User: The target is a helix-turn-helix DNA binding protein from Jujuvirus: MTCFKKCTTVIPMSHPPRAQIGSATVAANVRAELARRQVAAQQLAEGIGLSRVTLSRRLNGHAPWTIDEIAATAEFLNVPVESLIGAEPKAVPA

The starting design is a 75-residue minibinder: SPIIAALKAQIILIESFLEEIEEKLKKSPNRPQADKYRRLYRRLRRLLKRLEEELKEAEKELKKKKKKKKKKNNN

Co-folded model of the target and the binder:
């Protein structure tokens, strides 16, 4: 198969190693926020304009998060974007 | 060190998002969208600086432990 002669569709394995490393962290942080707020994944998908299947791929680490998706998620959940991107969020302060 | 590895991973993540925002700004988005990306960029830059400082502190502590261990072994 001569990919570039036939304009082959871009495959997700174009994940740069840097983006792949970080996307699992974002997925874990988003899942934690969903659980904390008792928000179903379907509600998040509808709120940020993703199909449920597309969101599942993000949440399960099968596809990387884009900055647009993270920003929309932060806005929908009313949390700082930093909390989804940074280190594991601290337990809620008293 | 697990702490240093975690900080490095977070720094790499933020750097990749900064690059993504830079690419989106090169595409000359409309003014509201560009303002949104610039605000995100500033916030991520601020977070990056905080994590880099935390990494430096963690690396200092590791060097202190190695120097302390080395001094102990020389006794």
């Amino acid at each position: 198969m001569t990919c570039f002669k036939k304009c082959t569709t871009v495959i997700p394995m174009s994940h740069p190693p840097r983006a792949q490393i970080g996307s699992a962290t974002v997925a874990a942080n988003v899942r934690a926020e969903l659980a904390r707020r008792q928000v179903a994944a379907q509600q998040l998908a509808e709120g940020i304009g993703l199909s449920r299947v597309t969101l599942s791929r993000r949440l399960n680490g099968h596809a990387p998060w884009t900055i647009d998706e993270i920003a929309a998620t932060a806005e929908f959940l009313n949390v700082p974007v930093e909390s989804l991107i940074g280190a594991e969020p601290k337990a809620v302060p008293a | 060190s697990p702490i240093i590895a975690a900080l490095k991973a977070q720094i790499i993540l933020i750097e990749s998002f900064l690059e993504e925002i830079e690419e989106k700004l090169k595409k000359s988005p409309n003014r509201p969208q560009a303002d949104k990306y610039r605000r995100l960029y500033r916030r991520l830059r601020r977070l990056l600086k905080r994590l880099e400082e935390e990494l430096k502190e963690a690396e200092k502590e590791l060097k202190k432990k190695k120097k302390k261990k080395k001094k102990k072994n020389n006794n």

Where do they meet?

Model: The binder lays two helices across a hydrophobic patch formed by the target's Ile67, Ile70 and Ile85, with the acidic Asp68 and Glu82 at its edges. The first helix also reaches the target's Gly22. Every structure and outcome here is a computer prediction, and none is measured.

User: With the starting design as the baseline, what does changing glutamate 19 to tryptophan do?

Model: It is predicted to be neutral. The binder's Glu19 has no lasting contact, while the tryptophan reaches the target's His15, outside the main site. The binder's Leu47 also gains the target's Ile85, and its Glu20 loses the target's Thr66, with no net benefit.

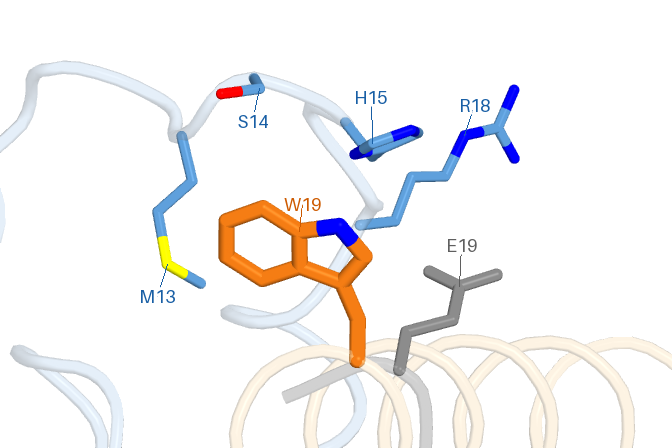
Glutamate 19 to tryptophan near the target's His15 and Arg18, with the old side chain gray, the new one orange and target residues blue. Here and below, any dashes link polar atoms that lie close in one sampled model; the discussion ignores those that don't recur across predictions.

User: And leucine 13 to asparagine?

Model: The mutant scores about level with the baseline. Both side chains rest against the target's Gly22, and the binder's Leu44 picks up the target's Ile85. Since a polar amide can replace the leucine, this contact probably depends little on hydrophobicity.

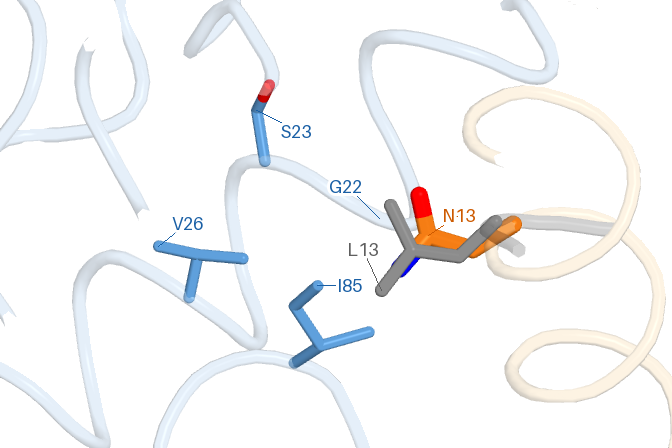
Leucine 13 to asparagine, with the target's Gly22, Ser23, Val26 and Ile85.

User: What about lysine 24 to tyrosine?

Model: The modelled interaction gets weaker. The binder's Lys24 forms a salt bridge with the target's Asp68, whereas tyrosine finds no stable partner. The binder's Tyr37 also stops packing against that aspartate, and its Glu20 loses the target's Thr66. Removing a positive charge beside an acidic residue is the likely cost.

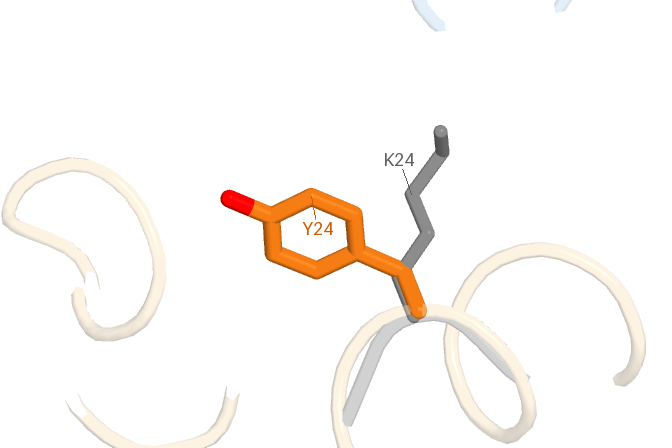
Lysine 24 to tyrosine, with the old binder superimposed on the new pose.

User: How does leucine 40 to isoleucine fare?

Model: The prediction hardly moves. The binder's Leu40 grazes the target's Ile67, Ala71 and Val81. Isoleucine settles against Val81, and the binder's Leu44 gains the target's Glu82 and Ile85. Either branched hydrocarbon seems to suit this nonpolar spot.

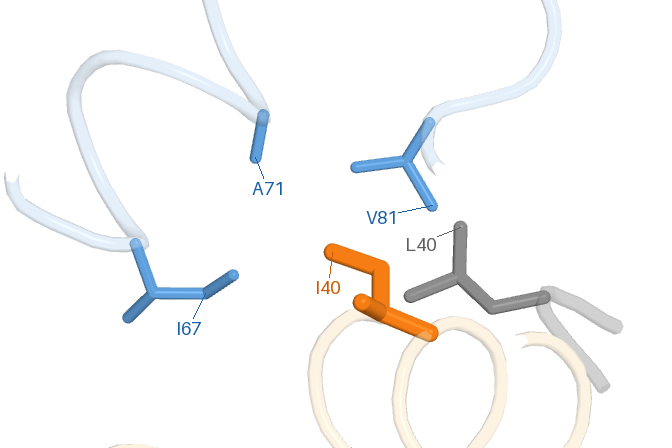
Leucine 40 to isoleucine, with the target's Ile67, Ala71 and Val81.

User: What happens with leucine 47 to tyrosine?

Model: It is predicted to bind about as well as the baseline. Tyrosine lies against the target's Glu82, as leucine does, so there appears to be room for a ring. A new hydrogen bond from the binder's Gln10 to the backbone of the target's Ala87 brings no clear gain.

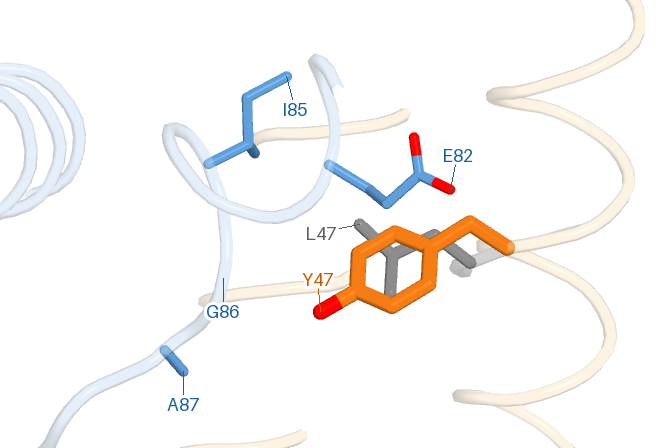
Leucine 47 to tyrosine, with the target's Glu82, Ile85, Gly86 and Ala87.

User: And arginine 43 to tyrosine?

Model: That comes out far behind in the prediction. The binder's Arg43 both lies along the target's Glu82 and forms a salt bridge with it. Tyrosine still touches Glu82 and adds the target's Gly86, but cannot pair charges. Elsewhere, the binder's Leu44 gains the target's Ile85, while its Tyr37 loses packing with the target's Asp68. The added surface apparently cannot replace the salt bridge.

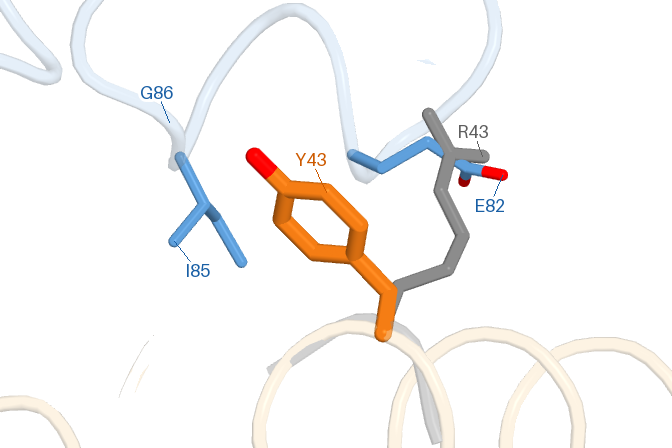
Arginine 43 to tyrosine, with the target's Glu82, Ile85 and Gly86 and the old binder superimposed on the new pose.

User: What does leucine 13 to isoleucine do?

Model: The substitution is predicted to be neutral. Isoleucine keeps the contact with the target's Gly22 and extends to its Thr25 and Ile85. Together with the asparagine mutant, this suggests a tolerant position where touching more of the target does not by itself help.

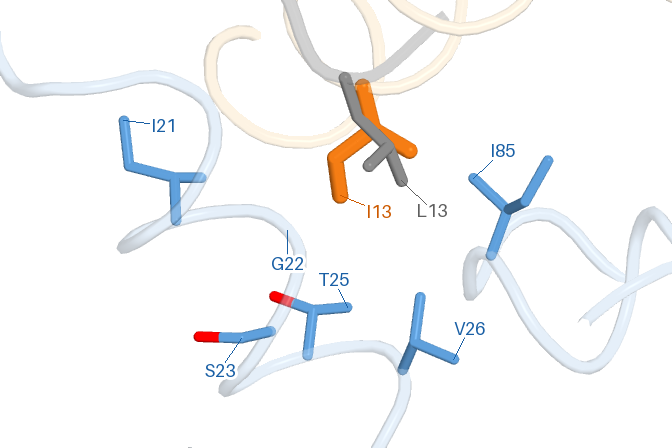
Leucine 13 to isoleucine, with the target's Gly22, Thr25 and Ile85.

User: How about glutamate 20 to arginine?

Model: This mutant scores below the baseline. The binder's Glu20 sits against the target's Thr66 and Ile67 and hydrogen bonds to the Ile67 backbone. That residue begins a helix, where exposed backbone NH groups favor an acceptor such as a carboxylate. Arginine, a donor, holds none of these contacts, which probably outweighs a new hydrogen bond from the binder's Gln10 to the backbone of the target's Ile85.

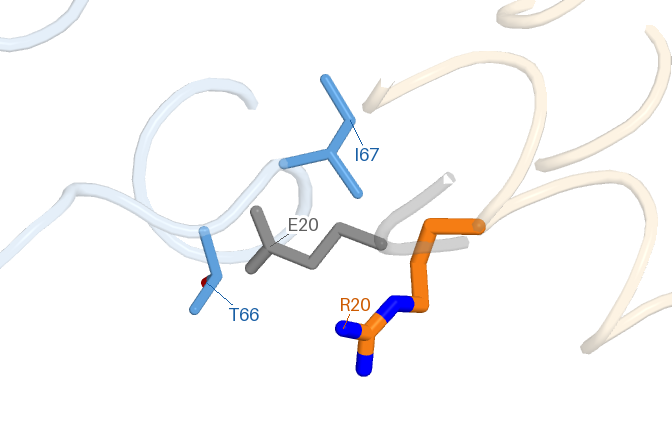
Glutamate 20 to arginine, with the target's Thr66 and Ile67.

User: What about leucine 44 to alanine?

Model: It is predicted to be strongly deleterious. The binder's Leu44 only brushes the target's Ile67 and Ile85, and alanine loses even that, though the binder's Leu47 gains Ile85. Such light contacts do not explain so large a drop. The leucine may fill space at the interface or brace the binder's helices.

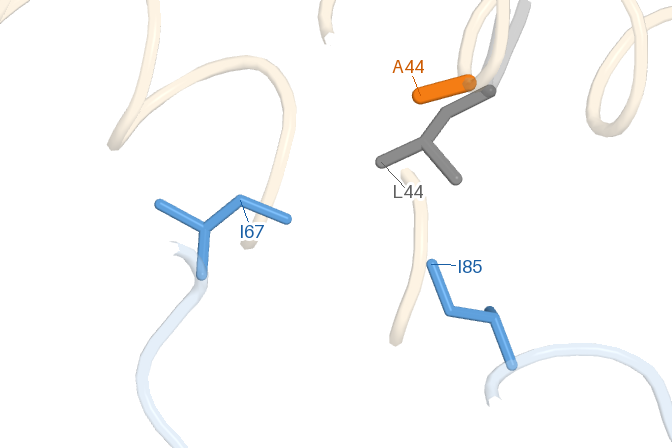
Leucine 44 to alanine, with the target's Ile67 and Ile85.

User: And isoleucine 14 to tryptophan?

Model: The modelled interaction gets much weaker. The binder's Ile14 nestles against the target's Ile85, but the mutant cannot be placed reliably, so its contacts are unknown. The bulky indole plausibly does not fit where the compact isoleucine does.

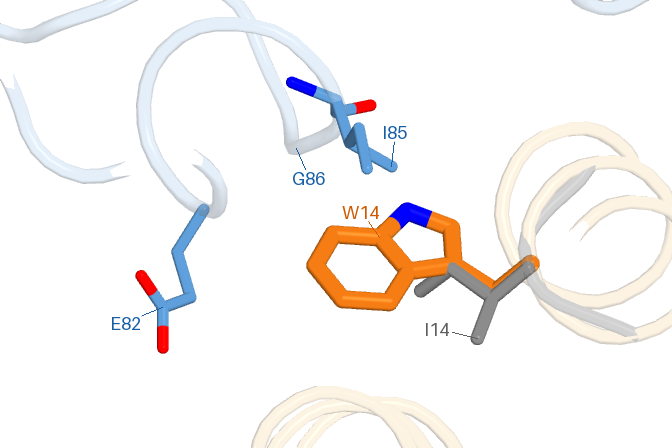
Isoleucine 14 to tryptophan, overlaid on the baseline pose, with the target's Glu82, Ile85 and Gly86.

User: How does leucine 44 to lysine compare?

Model: It scores far below the baseline, and its position on the target is uncertain. Lysine would put a charge where leucine skims the target's Ile67 and Ile85. Since alanine also fares badly, this position seems to need both bulk and a nonpolar side chain.

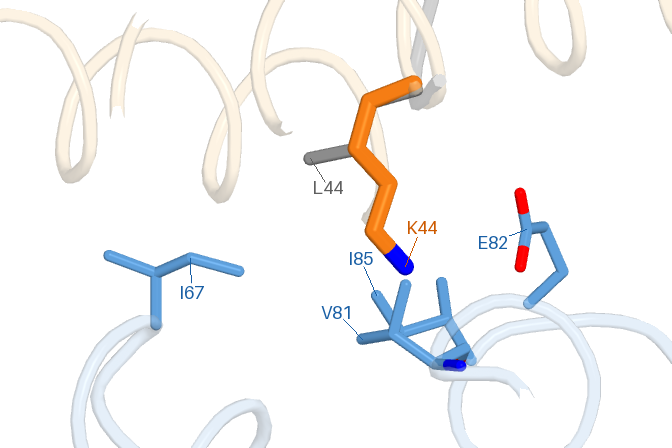
Leucine 44 to lysine, overlaid on the baseline pose, with the target's Ile67, Val81, Glu82 and Ile85.

User: What does glutamate 20 to leucine do?

Model: The mutant is predicted to bind much worse, with no dependable arrangement of the complex. Leucine's side chain cannot make glutamate's hydrogen bond to the backbone of the target's Ile67. Arginine cannot accept that bond either, so both results point to a need for an acceptor.

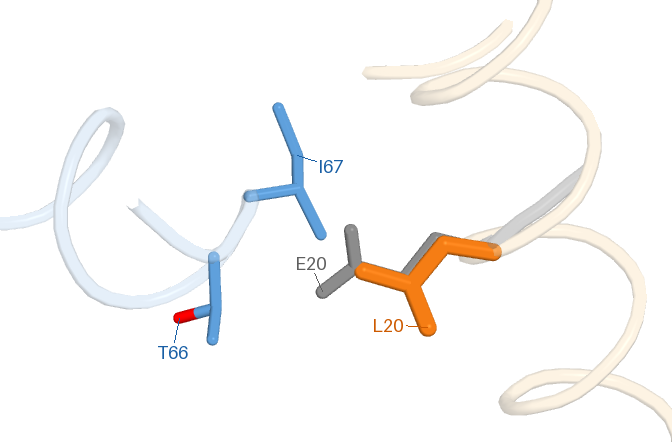
Glutamate 20 to leucine, overlaid on the baseline pose, with the target's Thr66 and Ile67.

User: And alanine 9 to leucine?

Model: It comes out even in the prediction. The binder's Ala9 just reaches the target's Ile21, and leucine makes fuller contact. The nonpolar pairing is reasonable, but may be too peripheral to matter. The baseline remains the starting design.

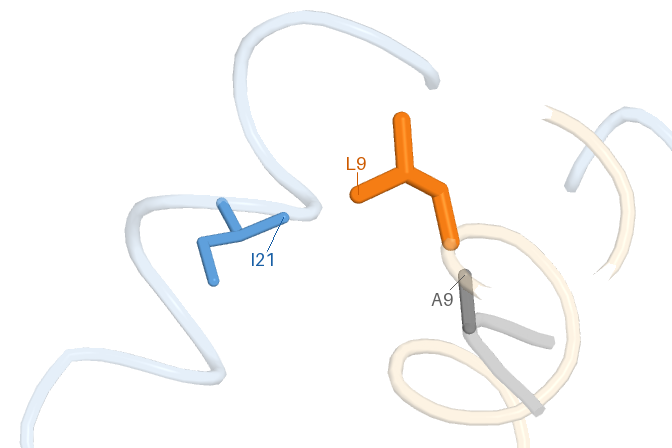
Alanine 9 to leucine, with the target's Ile21.

User: What happens with leucine 51 to phenylalanine?

Model: The substitution is predicted to be beneficial, and this mutant becomes the baseline. The binder's Leu51 has no consistent contact, whereas phenylalanine reaches the target's Gly86. Glycine leaves its backbone exposed, which may give the flat ring a surface to rest on. The binder's Leu44 also gains the target's Ile85, but that happens in neutral and deleterious mutants too, making the ring the likelier explanation.

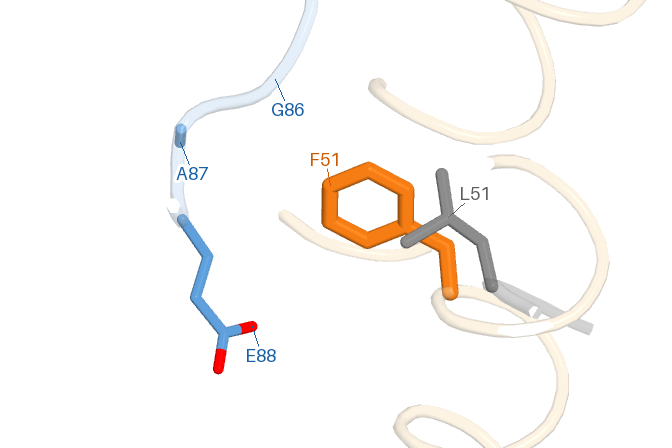
Leucine 51 to phenylalanine, with the target's Gly86, Ala87 and Glu88.

User: How about phenylalanine 17 to leucine?

Model: Against the new baseline, the modelled interaction is essentially unchanged, so the binder keeps Phe17. Both side chains contact the target's Ile67, Ile70 and Ile85. The patch appears to accept a sizeable hydrophobic residue, whether aromatic or not.

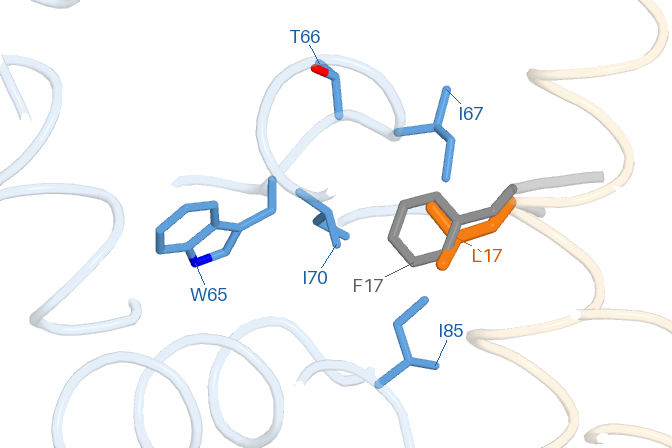
Phenylalanine 17 to leucine, with the target's Ile67, Ile70 and Ile85.

User: And lysine 8 to glutamate?

Model: This mutant comes out ahead in the prediction and becomes the baseline, retaining the binder's Phe51. The binder's Lys8 has no regular partner, and glutamate only just reaches the target's Arg18. The binder also shifts: its Gln10 gains the target's Gly22 and Thr25, and its Ile14 regains the target's Ile85, while its Glu20 loses the target's Thr66 and its Leu44 loses Ile85. Reversing the charge near an arginine may help, but no salt bridge appears, and the gain could come from the repositioning.

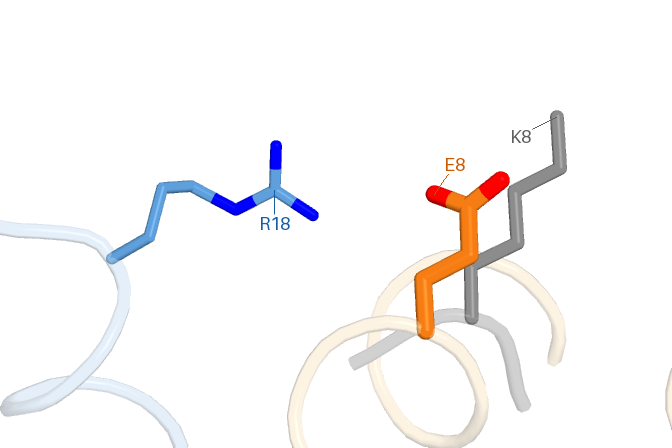
Lysine 8 to glutamate, with the target's Arg18.

User: Which design is best overall?

Model: The one combining leucine 51 to phenylalanine with lysine 8 to glutamate. It is predicted to bind far better than the starting design, and its interface is modelled with confidence.

Its sequence is: SPIIAALEAQIILIESFLEEIEEKLKKSPNRPQADKYRRLYRRLRRLLKRFEEELKEAEKELKKKKKKKKKKNNN

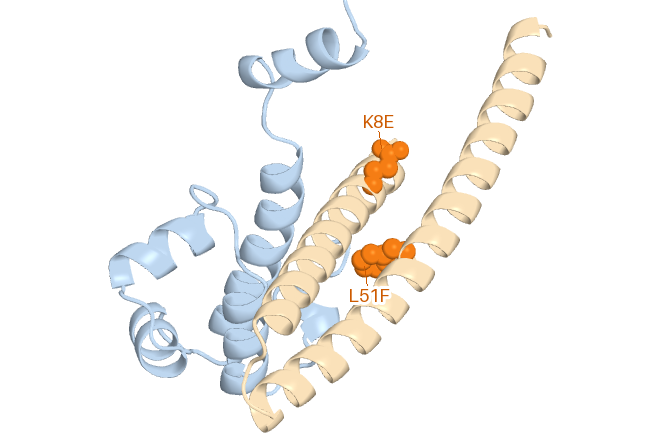
The final complex, with the target pale blue, the binder pale orange and the side chains that differ from the start as orange spheres.

User: What does this target want from a binder?

Model: The predictions favor a snug hydrophobic center over the target's Ile67, Ile70 and Ile85. On the binder, that means a compact side chain like Ile14, phenylalanine or leucine at 17, and a substantial nonpolar residue like Leu44.

Around that center, they favor matched polar groups. The binder's Lys24 and Arg43 pair with the target's Asp68 and Glu82, and its Glu20 accepts a hydrogen bond from the backbone of the target's Ile67. In the final model, the binder's Tyr37 also hydrogen bonds to the target's Asp68, and its Lys36 pairs with the target's Glu75, though neither is tested by substitution.

Farther out, the predictions favor phenylalanine at binder position 51, against the target's Gly86, and glutamate at binder position 8, near the target's Arg18. Binder positions 9, 13, 19, 40 and 47 tolerate the substitutions tried without improving. The changes to avoid in the binder are tryptophan at 14, shrinking or charging Leu44, removing the acceptor at 20, and trading either salt bridge at 24 or 43 for an aromatic ring.